Shaping an antibody against a Sphingomonas RelE/ParE family toxin

The target is a RelE/ParE family toxin from a type II toxin-antitoxin system of Sphingomonas, possibly a single domain of it. The site is a largely hydrophobic helical surface bordered by strand residues, and the binder is an antibody Fv with heavy (HC) and light (LC) chains. All structures and binding outcomes here are predicted; none is measured.

Target sequence: MPRLIWSEASLRDIGGINDFLTKENPQAAARIASGIKSTVLRLLDYPRVGRALGERFRVLGVRTTPYVIIYRLRDGDVEIARIRHGSENWLAEVEGPL

Starting design: VH: EVQLVQSGAEVKKPGSSVKVSCKASGGFILFTAISWVRQAPGQGLEWMGVIMPLLVKTDYAQKFQGRVTITADESTSTAYMELSSLRSEDTAVYYCARATFGEESYYFSYWGQGTLVTVSS VL: NFMLTQPHSVSESPGKTVTISCTRSSGSIGSRYVQWYQQRPGSAPTTVIYRNSNRPSGVPDRFSGSIDSSSNSASLTISGLKTEDEADYYCQSQGSSSNHYVFGGGTKLTVL

Folding the sequences together gives this model.
Amino acid sequence: MPRLIWSEASLRDIGGINDFLTKENPQAAARIASGIKSTVLRLLDYPRVGRALGERFRVLGVRTTPYVIIYRLRDGDVEIARIRHGSENWLAEVEGPL
Amino acid sequence: EVQLVQSGAEVKKPGSSVKVSCKASGGFILFTAISWVRQAPGQGLEWMGVIMPLLVKTDYAQKFQGRVTITADESTSTAYMELSSLRSEDTAVYYCARATFGEESYYFSYWGQGTLVTVSS
Amino acid sequence: NFMLTQPHSVSESPGKTVTISCTRSSGSIGSRYVQWYQQRPGSAPTTVIYRNSNRPSGVPDRFSGSIDSSSNSASLTISGLKTEDEADYYCQSQGSSSNHYVFGGGTKLTVL
Repeated sequence: MPRLIWSEASLRDIGGINDFLTKENPQAAARIASGIKSTVLRLLDYPRVGRALGERFRVLGVRTTPYVIIYRLRDGDVEIARIRHGSENWLAEVEGPL
Repeated sequence: EVQLVQSGAEVKKPGSSVKVSCKASGGFILFTAISWVRQAPGQGLEWMGVIMPLLVKTDYAQKFQGRVTITADESTSTAYMELSSLRSEDTAVYYCARATFGEESYYFSYWGQGTLVTVSS
Repeated sequence: NFMLTQPHSVSESPGKTVTISCTRSSGSIGSRYVQWYQQRPGSAPTTVIYRNSNRPSGVPDRFSGSIDSSSNSASLTISGLKTEDEADYYCQSQGSSSNHYVFGGGTKLTVL
């Protein structure tokens, strides 16, 4: 079974999402959190389901939400690099160090 | 406002197990880290372990490895701590405590009221 | 991992200033953030300082935190002491590799 690895940047992304939803849309928080978790677990079963983003990353949308998961495959494991709102300019950020 | 409400006090015999619940009211645990911290009478705080439900991750202090199990039920926003093979030195108040992953991450911003577990023959 | 050592007790008069130390046994105090918790008798702890020096909303500015790399310690400073500040105070930091948390032994503050 592949391991699930969370980058420091992805942990900060989770914190920002939690802070935003708690303040601005607390009723959506549970649905968005559950969607993120189910999508991450789906990546453990189907690591290549996301579309390729350059040579190193893949992107998979979280269904019914504006969020995307940016991840990569490393030695059989799934590493979550970022979780971003689809309207953000995240492409430039994932090209940097993770 | 988030409150962490724990289950009531328990009296247990040596060798048995206890399972303490911690329900987050007005909040949501999936985006959080829930730790369990105990305090024996007249003693300091002792961290036992943590669950991070979104990350699918659980970690335990080495002292409790093999005796403690921390779980979460996201649908009820409830975390659980089960301690097995109880001994008299496990008599303590058990707290759940919540951290988030944001700018204020990894400190315990909310604490449950505590659950007294008494282990006596 | 490491230990955080605090004085067992400190005391000071109302209106004065007290400093509670928290010394890290191995590794740099600055390598991980330090938090401070206040615990009044019969109550759960509450946060008074997080990330070395920040105060949560509602904590008076007379509470301050600092780091001293030369003594490998953190400090909680309480100025303008009030009788309501009488409590146990715990420092806390994270372990290096596993999201483990380490508490200091606690300091009983008496306000005479």

Numbering runs sequentially along each chain. The starting contacts come from the three HC loops, CDR-H1 to CDR-H3, and from framework residue HC E74, which forms a salt bridge with target K37. Each step mutates the current lead and is compared with it.

The first step pairs HC F31→M with HC G102→Y. F31, in CDR-H1, rests against target I14, I17, N18, L21 and A33, while G102, in CDR-H3, grazes target G15. Does the pair tighten or loosen the modelled complex? Neither; it is about the same, and the starting design stays. M31 keeps those contacts except target L21, and Y102 only brushes target D19. Flexible, nonpolar methionine seems a fair substitute for the ring.

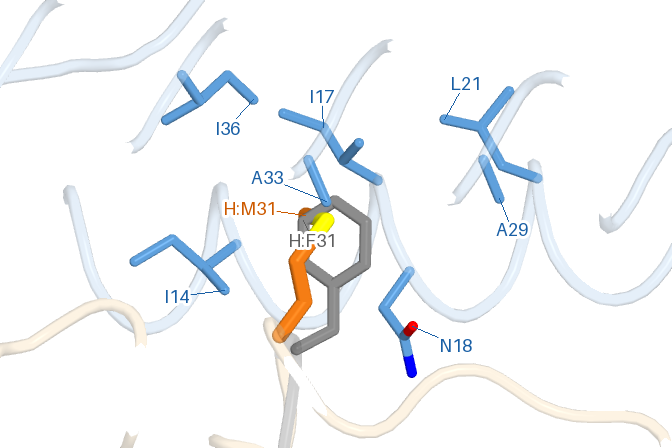
HC F31→M near target I14, I17, N18, L21 and A33, with the old side chain gray, the new one orange and target residues blue. The close-ups each come from a single predicted structure, whose polar contacts are dashed; the text counts only contacts that most of the models share.

HC F31→W enlarges the ring lying between target I14, L21 and A33. What's the verdict? Favourable: predicted binding improves, and this becomes the current lead. W31 retains the old contacts, reaches target A29 and hydrogen-bonds to its backbone. Elsewhere, HC L54 gains contact with target A33, and HC V56 with target L41. The indole probably helps by covering more surface and offering an NH donor that phenylalanine lacks.

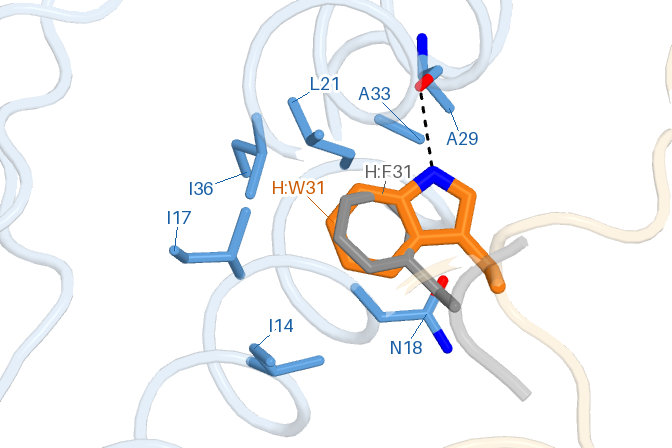
HC F31→W among target I14, I17, N18, L21, A29 and A33.

In CDR-H3, HC F101 touches target I14 and makes a backbone hydrogen bond to target N18. How does HC F101→M affect recognition? Predicted recognition looks essentially the same, so F101 stays. Methionine preserves both interactions, suggesting that neither requires an aromatic ring.

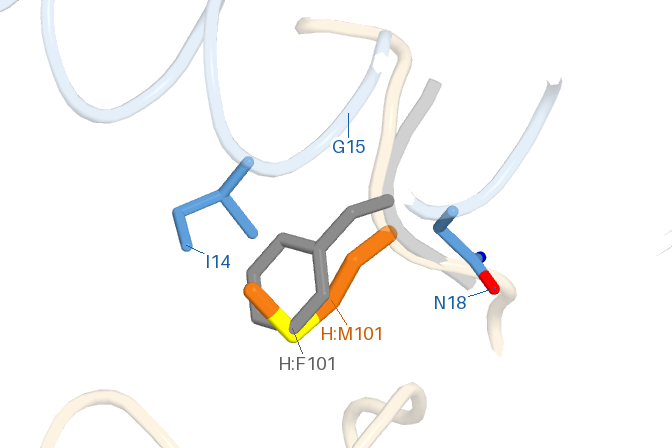
HC F101→M beside target I14, G15 and N18.

HC L30→D and HC L54→R introduce charges together. L30, in CDR-H1, lies against target A33 and S34, and L54, in CDR-H2, against target I14, A33, I36 and K37. Should the pair go into affinity maturation? No; it is predicted to undermine binding severely. The complex cannot be modelled with confidence, so the new contacts are unknown. Burying charge on a mostly nonpolar surface is a plausible cost, though either mutation could be responsible.

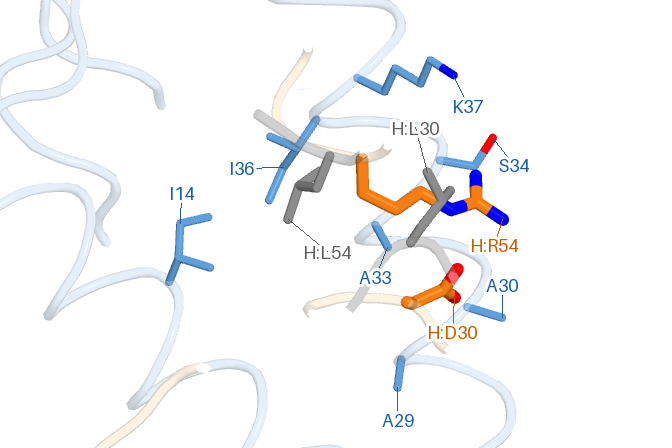
HC L54→R and L30→D with target I14, A33, S34, I36 and K37.

HC L54→N alone puts a similarly sized polar group where leucine meets target I14, A33, I36 and K37. How would it change the interaction? It is expected to weaken it greatly, and L54 stays. N54 merely skims target K37. HC W31 gains a hydrogen bond to target N18 but loses the one to target A29, and HC F28 and L30 also lose contacts. Leucine's hydrophobic packing apparently steadies the neighbouring loop as well as its own.

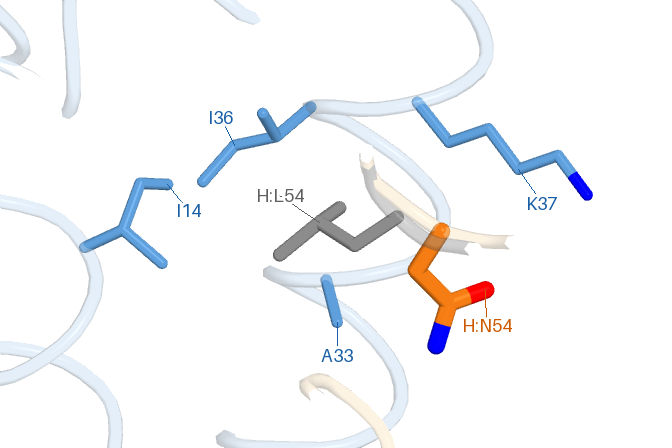
HC L54→N beside target I14, A33, I36 and K37.

Another step combines HC L30→R with HC T100→S. L30 contacts target A33 and S34, while T100, in CDR-H3, just reaches target N18. Is this a favourable change? No, the prediction is strongly unfavourable, and both are dropped. R30 keeps target A33 but loses S34, S100 still grazes target N18, and HC E74 stops packing against target K37. The long, charged arginine is the likelier cause, although the pair leaves that unproven.

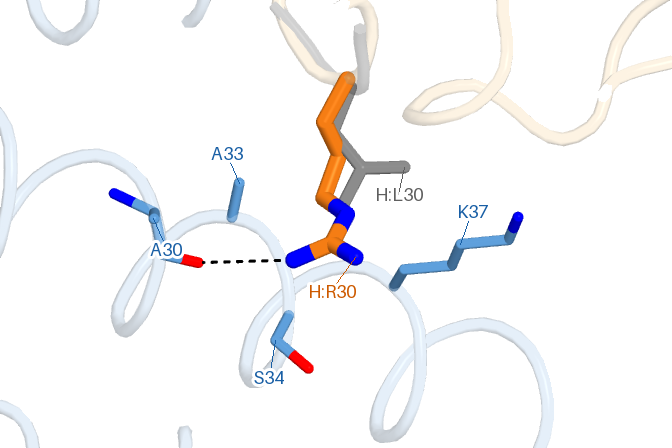
HC L30→R near target A30, A33, S34 and K37.

In CDR-H2, HC L55 nestles against target W6 and L11, with a backbone hydrogen bond to W6. Does HC L55→E tighten or loosen the modelled complex? It loosens it greatly and is discarded. No reliable binding arrangement emerges, but a carboxylate would presumably pay heavily for shedding water beside these hydrophobic side chains.

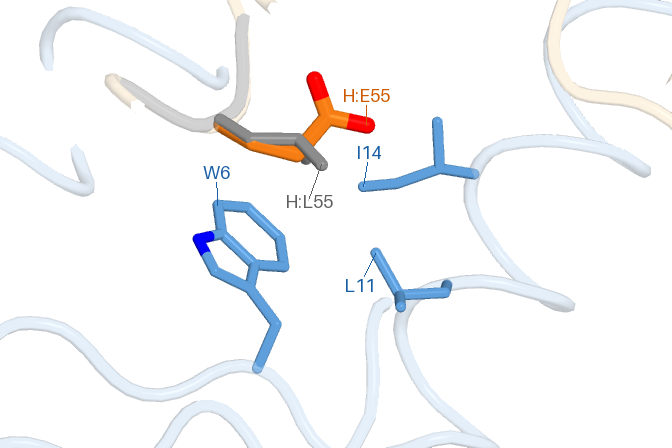
HC L55→E beside target W6, L11 and I14.

HC L55→F makes the residue on target W6 and L11 aromatic, while HC E103→Y replaces a CDR-H3 residue in faint contact with target D19. What's the verdict on the pair? Unfavourable, with much weaker predicted binding, so neither is kept. F55 holds leucine's interactions and adds target I14, and Y103 settles against target E8. These contacts do not explain the loss, and they show that touching more of the target need not help.

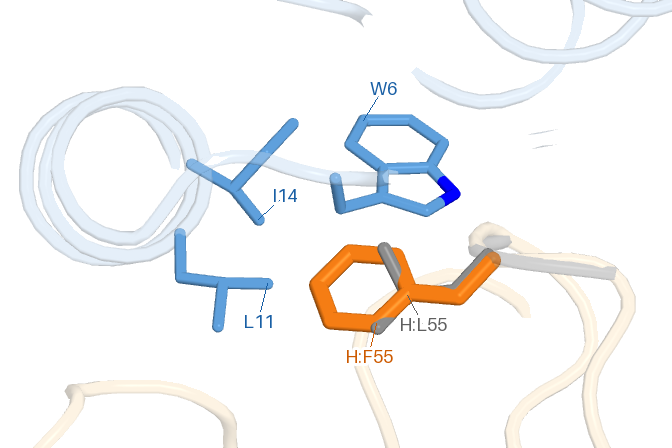
HC L55→F beside target W6, L11 and I14.

HC W31→S removes the ring that spans target I14, I17, N18, L21, A29 and A33. What happens to recognition? It suffers in the prediction, and W31 stays. Serine touches only target N18, forming a hydrogen bond. The binder shifts, bringing HC L30 onto target I14, I17 and I36 and breaking the backbone bond from HC P53 to target K37. This rearrangement apparently cannot replace the ring's broad coverage.

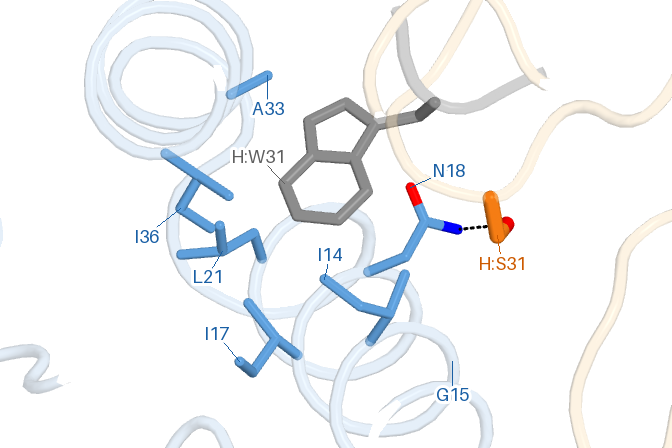
HC W31→S among target I14, I17, N18, L21, A33 and I36.

HC W31→I keeps the position hydrophobic but gives up the indole bonded to target A29. Should it go into affinity maturation? No; it seems to undermine predicted binding. Isoleucine reaches only target N18 and A33, and HC L54 loses target A33. A short, branched side chain probably cannot span this patch.

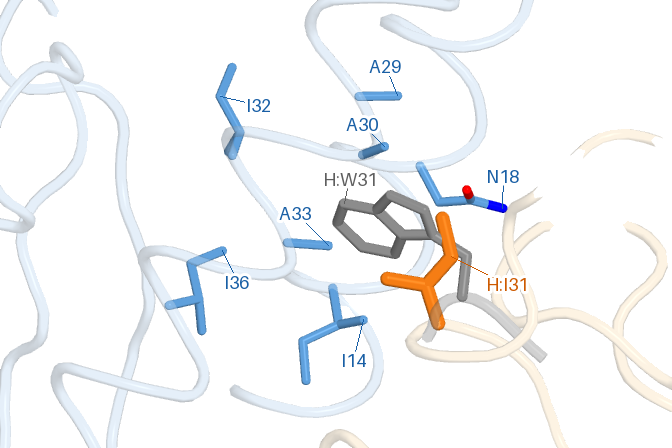
HC W31→I near target I14, N18, A29 and A33.

HC F28, in CDR-H1, leans on target A29 and A30. How would HC F28→H change the interaction? It is predicted to strengthen it, and H28 joins W31 in the current lead. Histidine retains only target A30, so the contacts offer no clear explanation. A smaller, more polar ring may simply suit the rim of the site.

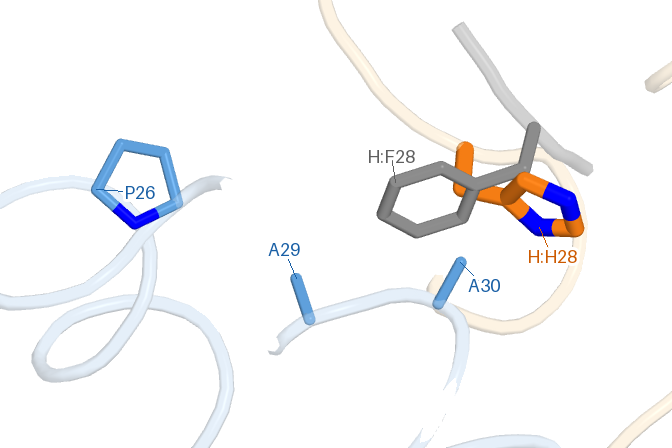
HC F28→H beside target P26, A29 and A30.

HC L30→H comes with HC F101→Y. In the current lead, L30 meets target A33 and S34, and F101 meets target L11 and I14. Is the combination favourable? No, it is computed to be unfavourable and is set aside. H30 trades target S34 for A30, which HC H28 no longer touches. Y101 keeps only target I14, and HC P53 loses its backbone bond to target K37. Added polarity or altered shape at either position could disturb the fit.

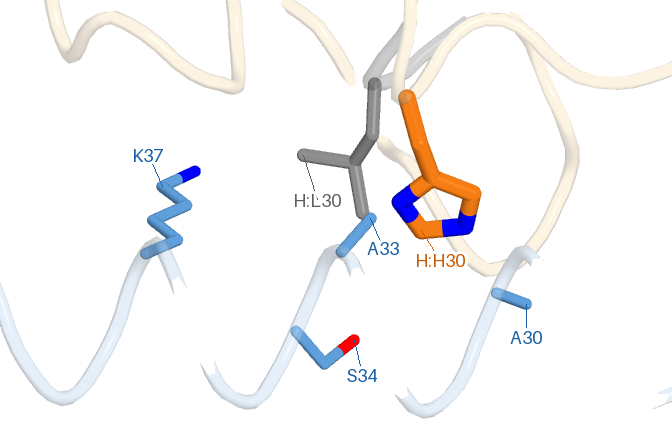
HC L30→H near target A30, A33, S34 and K37.

HC W31 now covers target I14, I17, N18, L21, A29, I32 and A33. Does HC W31→L tighten or loosen the modelled complex? It loosens it, so tryptophan remains. Leucine keeps target I14, N18 and A33 but loses the rest, including the hydrogen bond, and HC V56 parts from target K37 and L41. Hydrophobicity alone again seems unable to match the indole's reach and donor group.

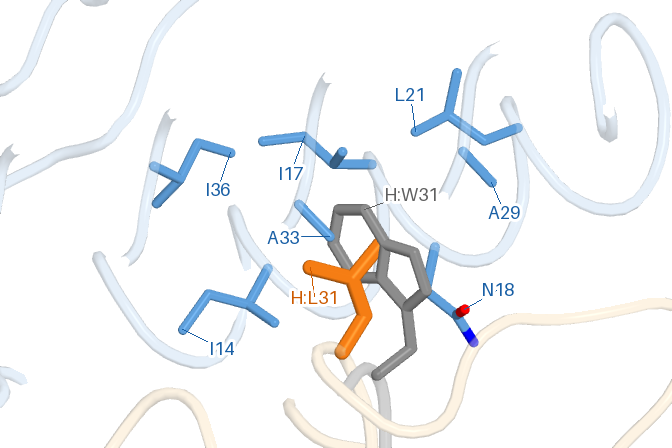
HC W31→L among target I14, I17, N18, L21, A29 and A33.

HC T32→Y and HC P53→A alter CDR-H1 and CDR-H2 together. T32 has no consistent target contact, while the P53 backbone hydrogen-bonds to target K37. What's the verdict? Favourable: predicted binding improves, and both enter the current lead. Y32 adds a hydrogen bond to target N18 and A53 preserves the backbone bond, although HC V56 loses target K37. Tyrosine's longer reach is an appealing explanation, but this step alone cannot divide the credit.

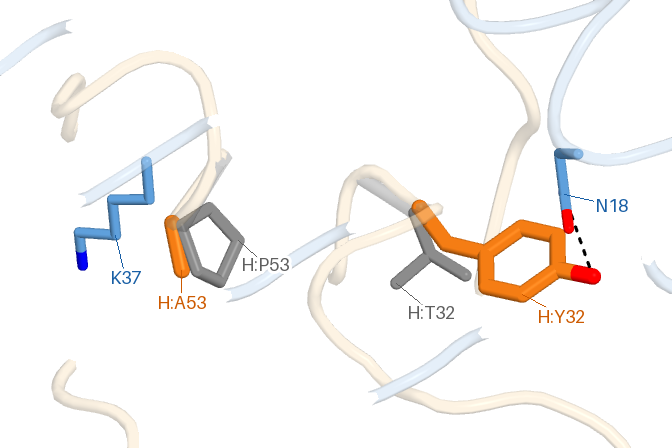
HC P53→A and T32→Y with target N18 and K37.

HC A53→E adds an acidic side chain where alanine holds target K37 through its backbone. What is the effect on recognition? It looks essentially the same in the model, so A53 stays. E53 lies against target K37 and forms a salt bridge in place of the backbone bond. HC E74 loses its packing on that lysine and hydrogen-bonds to target S34. The new charge pair may just replace existing interactions.

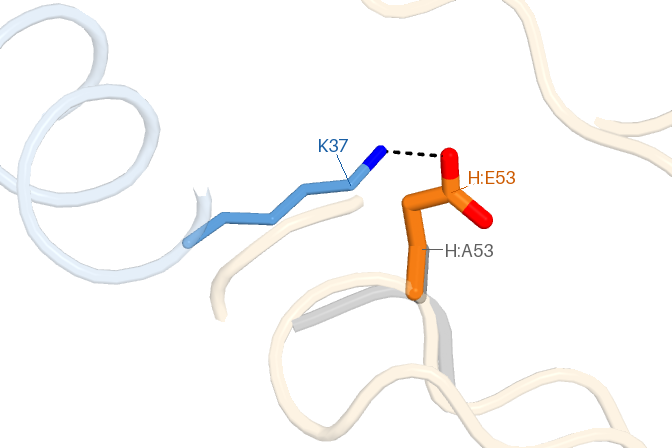
HC A53→E beside target K37.

HC A53→P restores proline at the position whose backbone bonds to target K37, leaving HC Y32 in place. How would it change the interaction? By the prediction, it likely wouldn't, and the current lead stands. The backbone bond persists, and HC F101 picks up target L11. Since proline and alanine fare alike here, the earlier paired gain most likely comes from HC T32→Y.

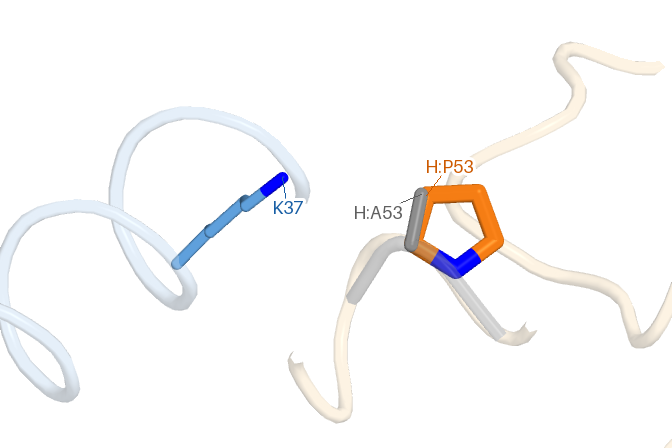
HC A53→P beside target K37.

The best design overall carries HC F28→H, F31→W, T32→Y and P53→A, with the LC unchanged. Its interface is confidently modelled, and its predicted binding is far better than that of the starting design.

Final sequence: VH: EVQLVQSGAEVKKPGSSVKVSCKASGGHILWYAISWVRQAPGQGLEWMGVIMALLVKTDYAQKFQGRVTITADESTSTAYMELSSLRSEDTAVYYCARATFGEESYYFSYWGQGTLVTVSS VL: NFMLTQPHSVSESPGKTVTISCTRSSGSIGSRYVQWYQQRPGSAPTTVIYRNSNRPSGVPDRFSGSIDSSSNSASLTISGLKTEDEADYYCQSQGSSSNHYVFGGGTKLTVL

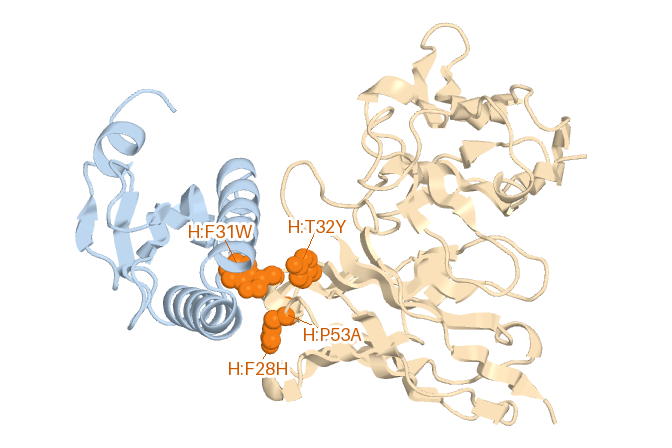
The whole final complex, with the target pale blue, the binder pale orange and side chains that differ from the start as orange spheres.

Against this target, the predictions favour a hydrophobic core with well-placed hydrogen bonds. HC 31 does best with tryptophan, which spans the helical surface and bonds to the backbone of target A29. HC 54 and 55 favour leucine, the former against target I14, I36 and K37 and the latter against target W6 and L11. Around this core, tyrosine at HC 32 reaches target N18, and histidine is preferred to phenylalanine at HC 28. There is more freedom at HC 53, which accepts proline, alanine or glutamate, and at HC 101, which accepts phenylalanine or methionine.

The predictions argue against trading HC W31 for serine or a branched aliphatic residue, and against polar or charged side chains at HC 54 and 55. Leucine is also the safest choice at HC 30, although its replacements appear only alongside other mutations. An extra contact or salt bridge does not by itself improve predicted binding, so each is best weighed against the packing it displaces.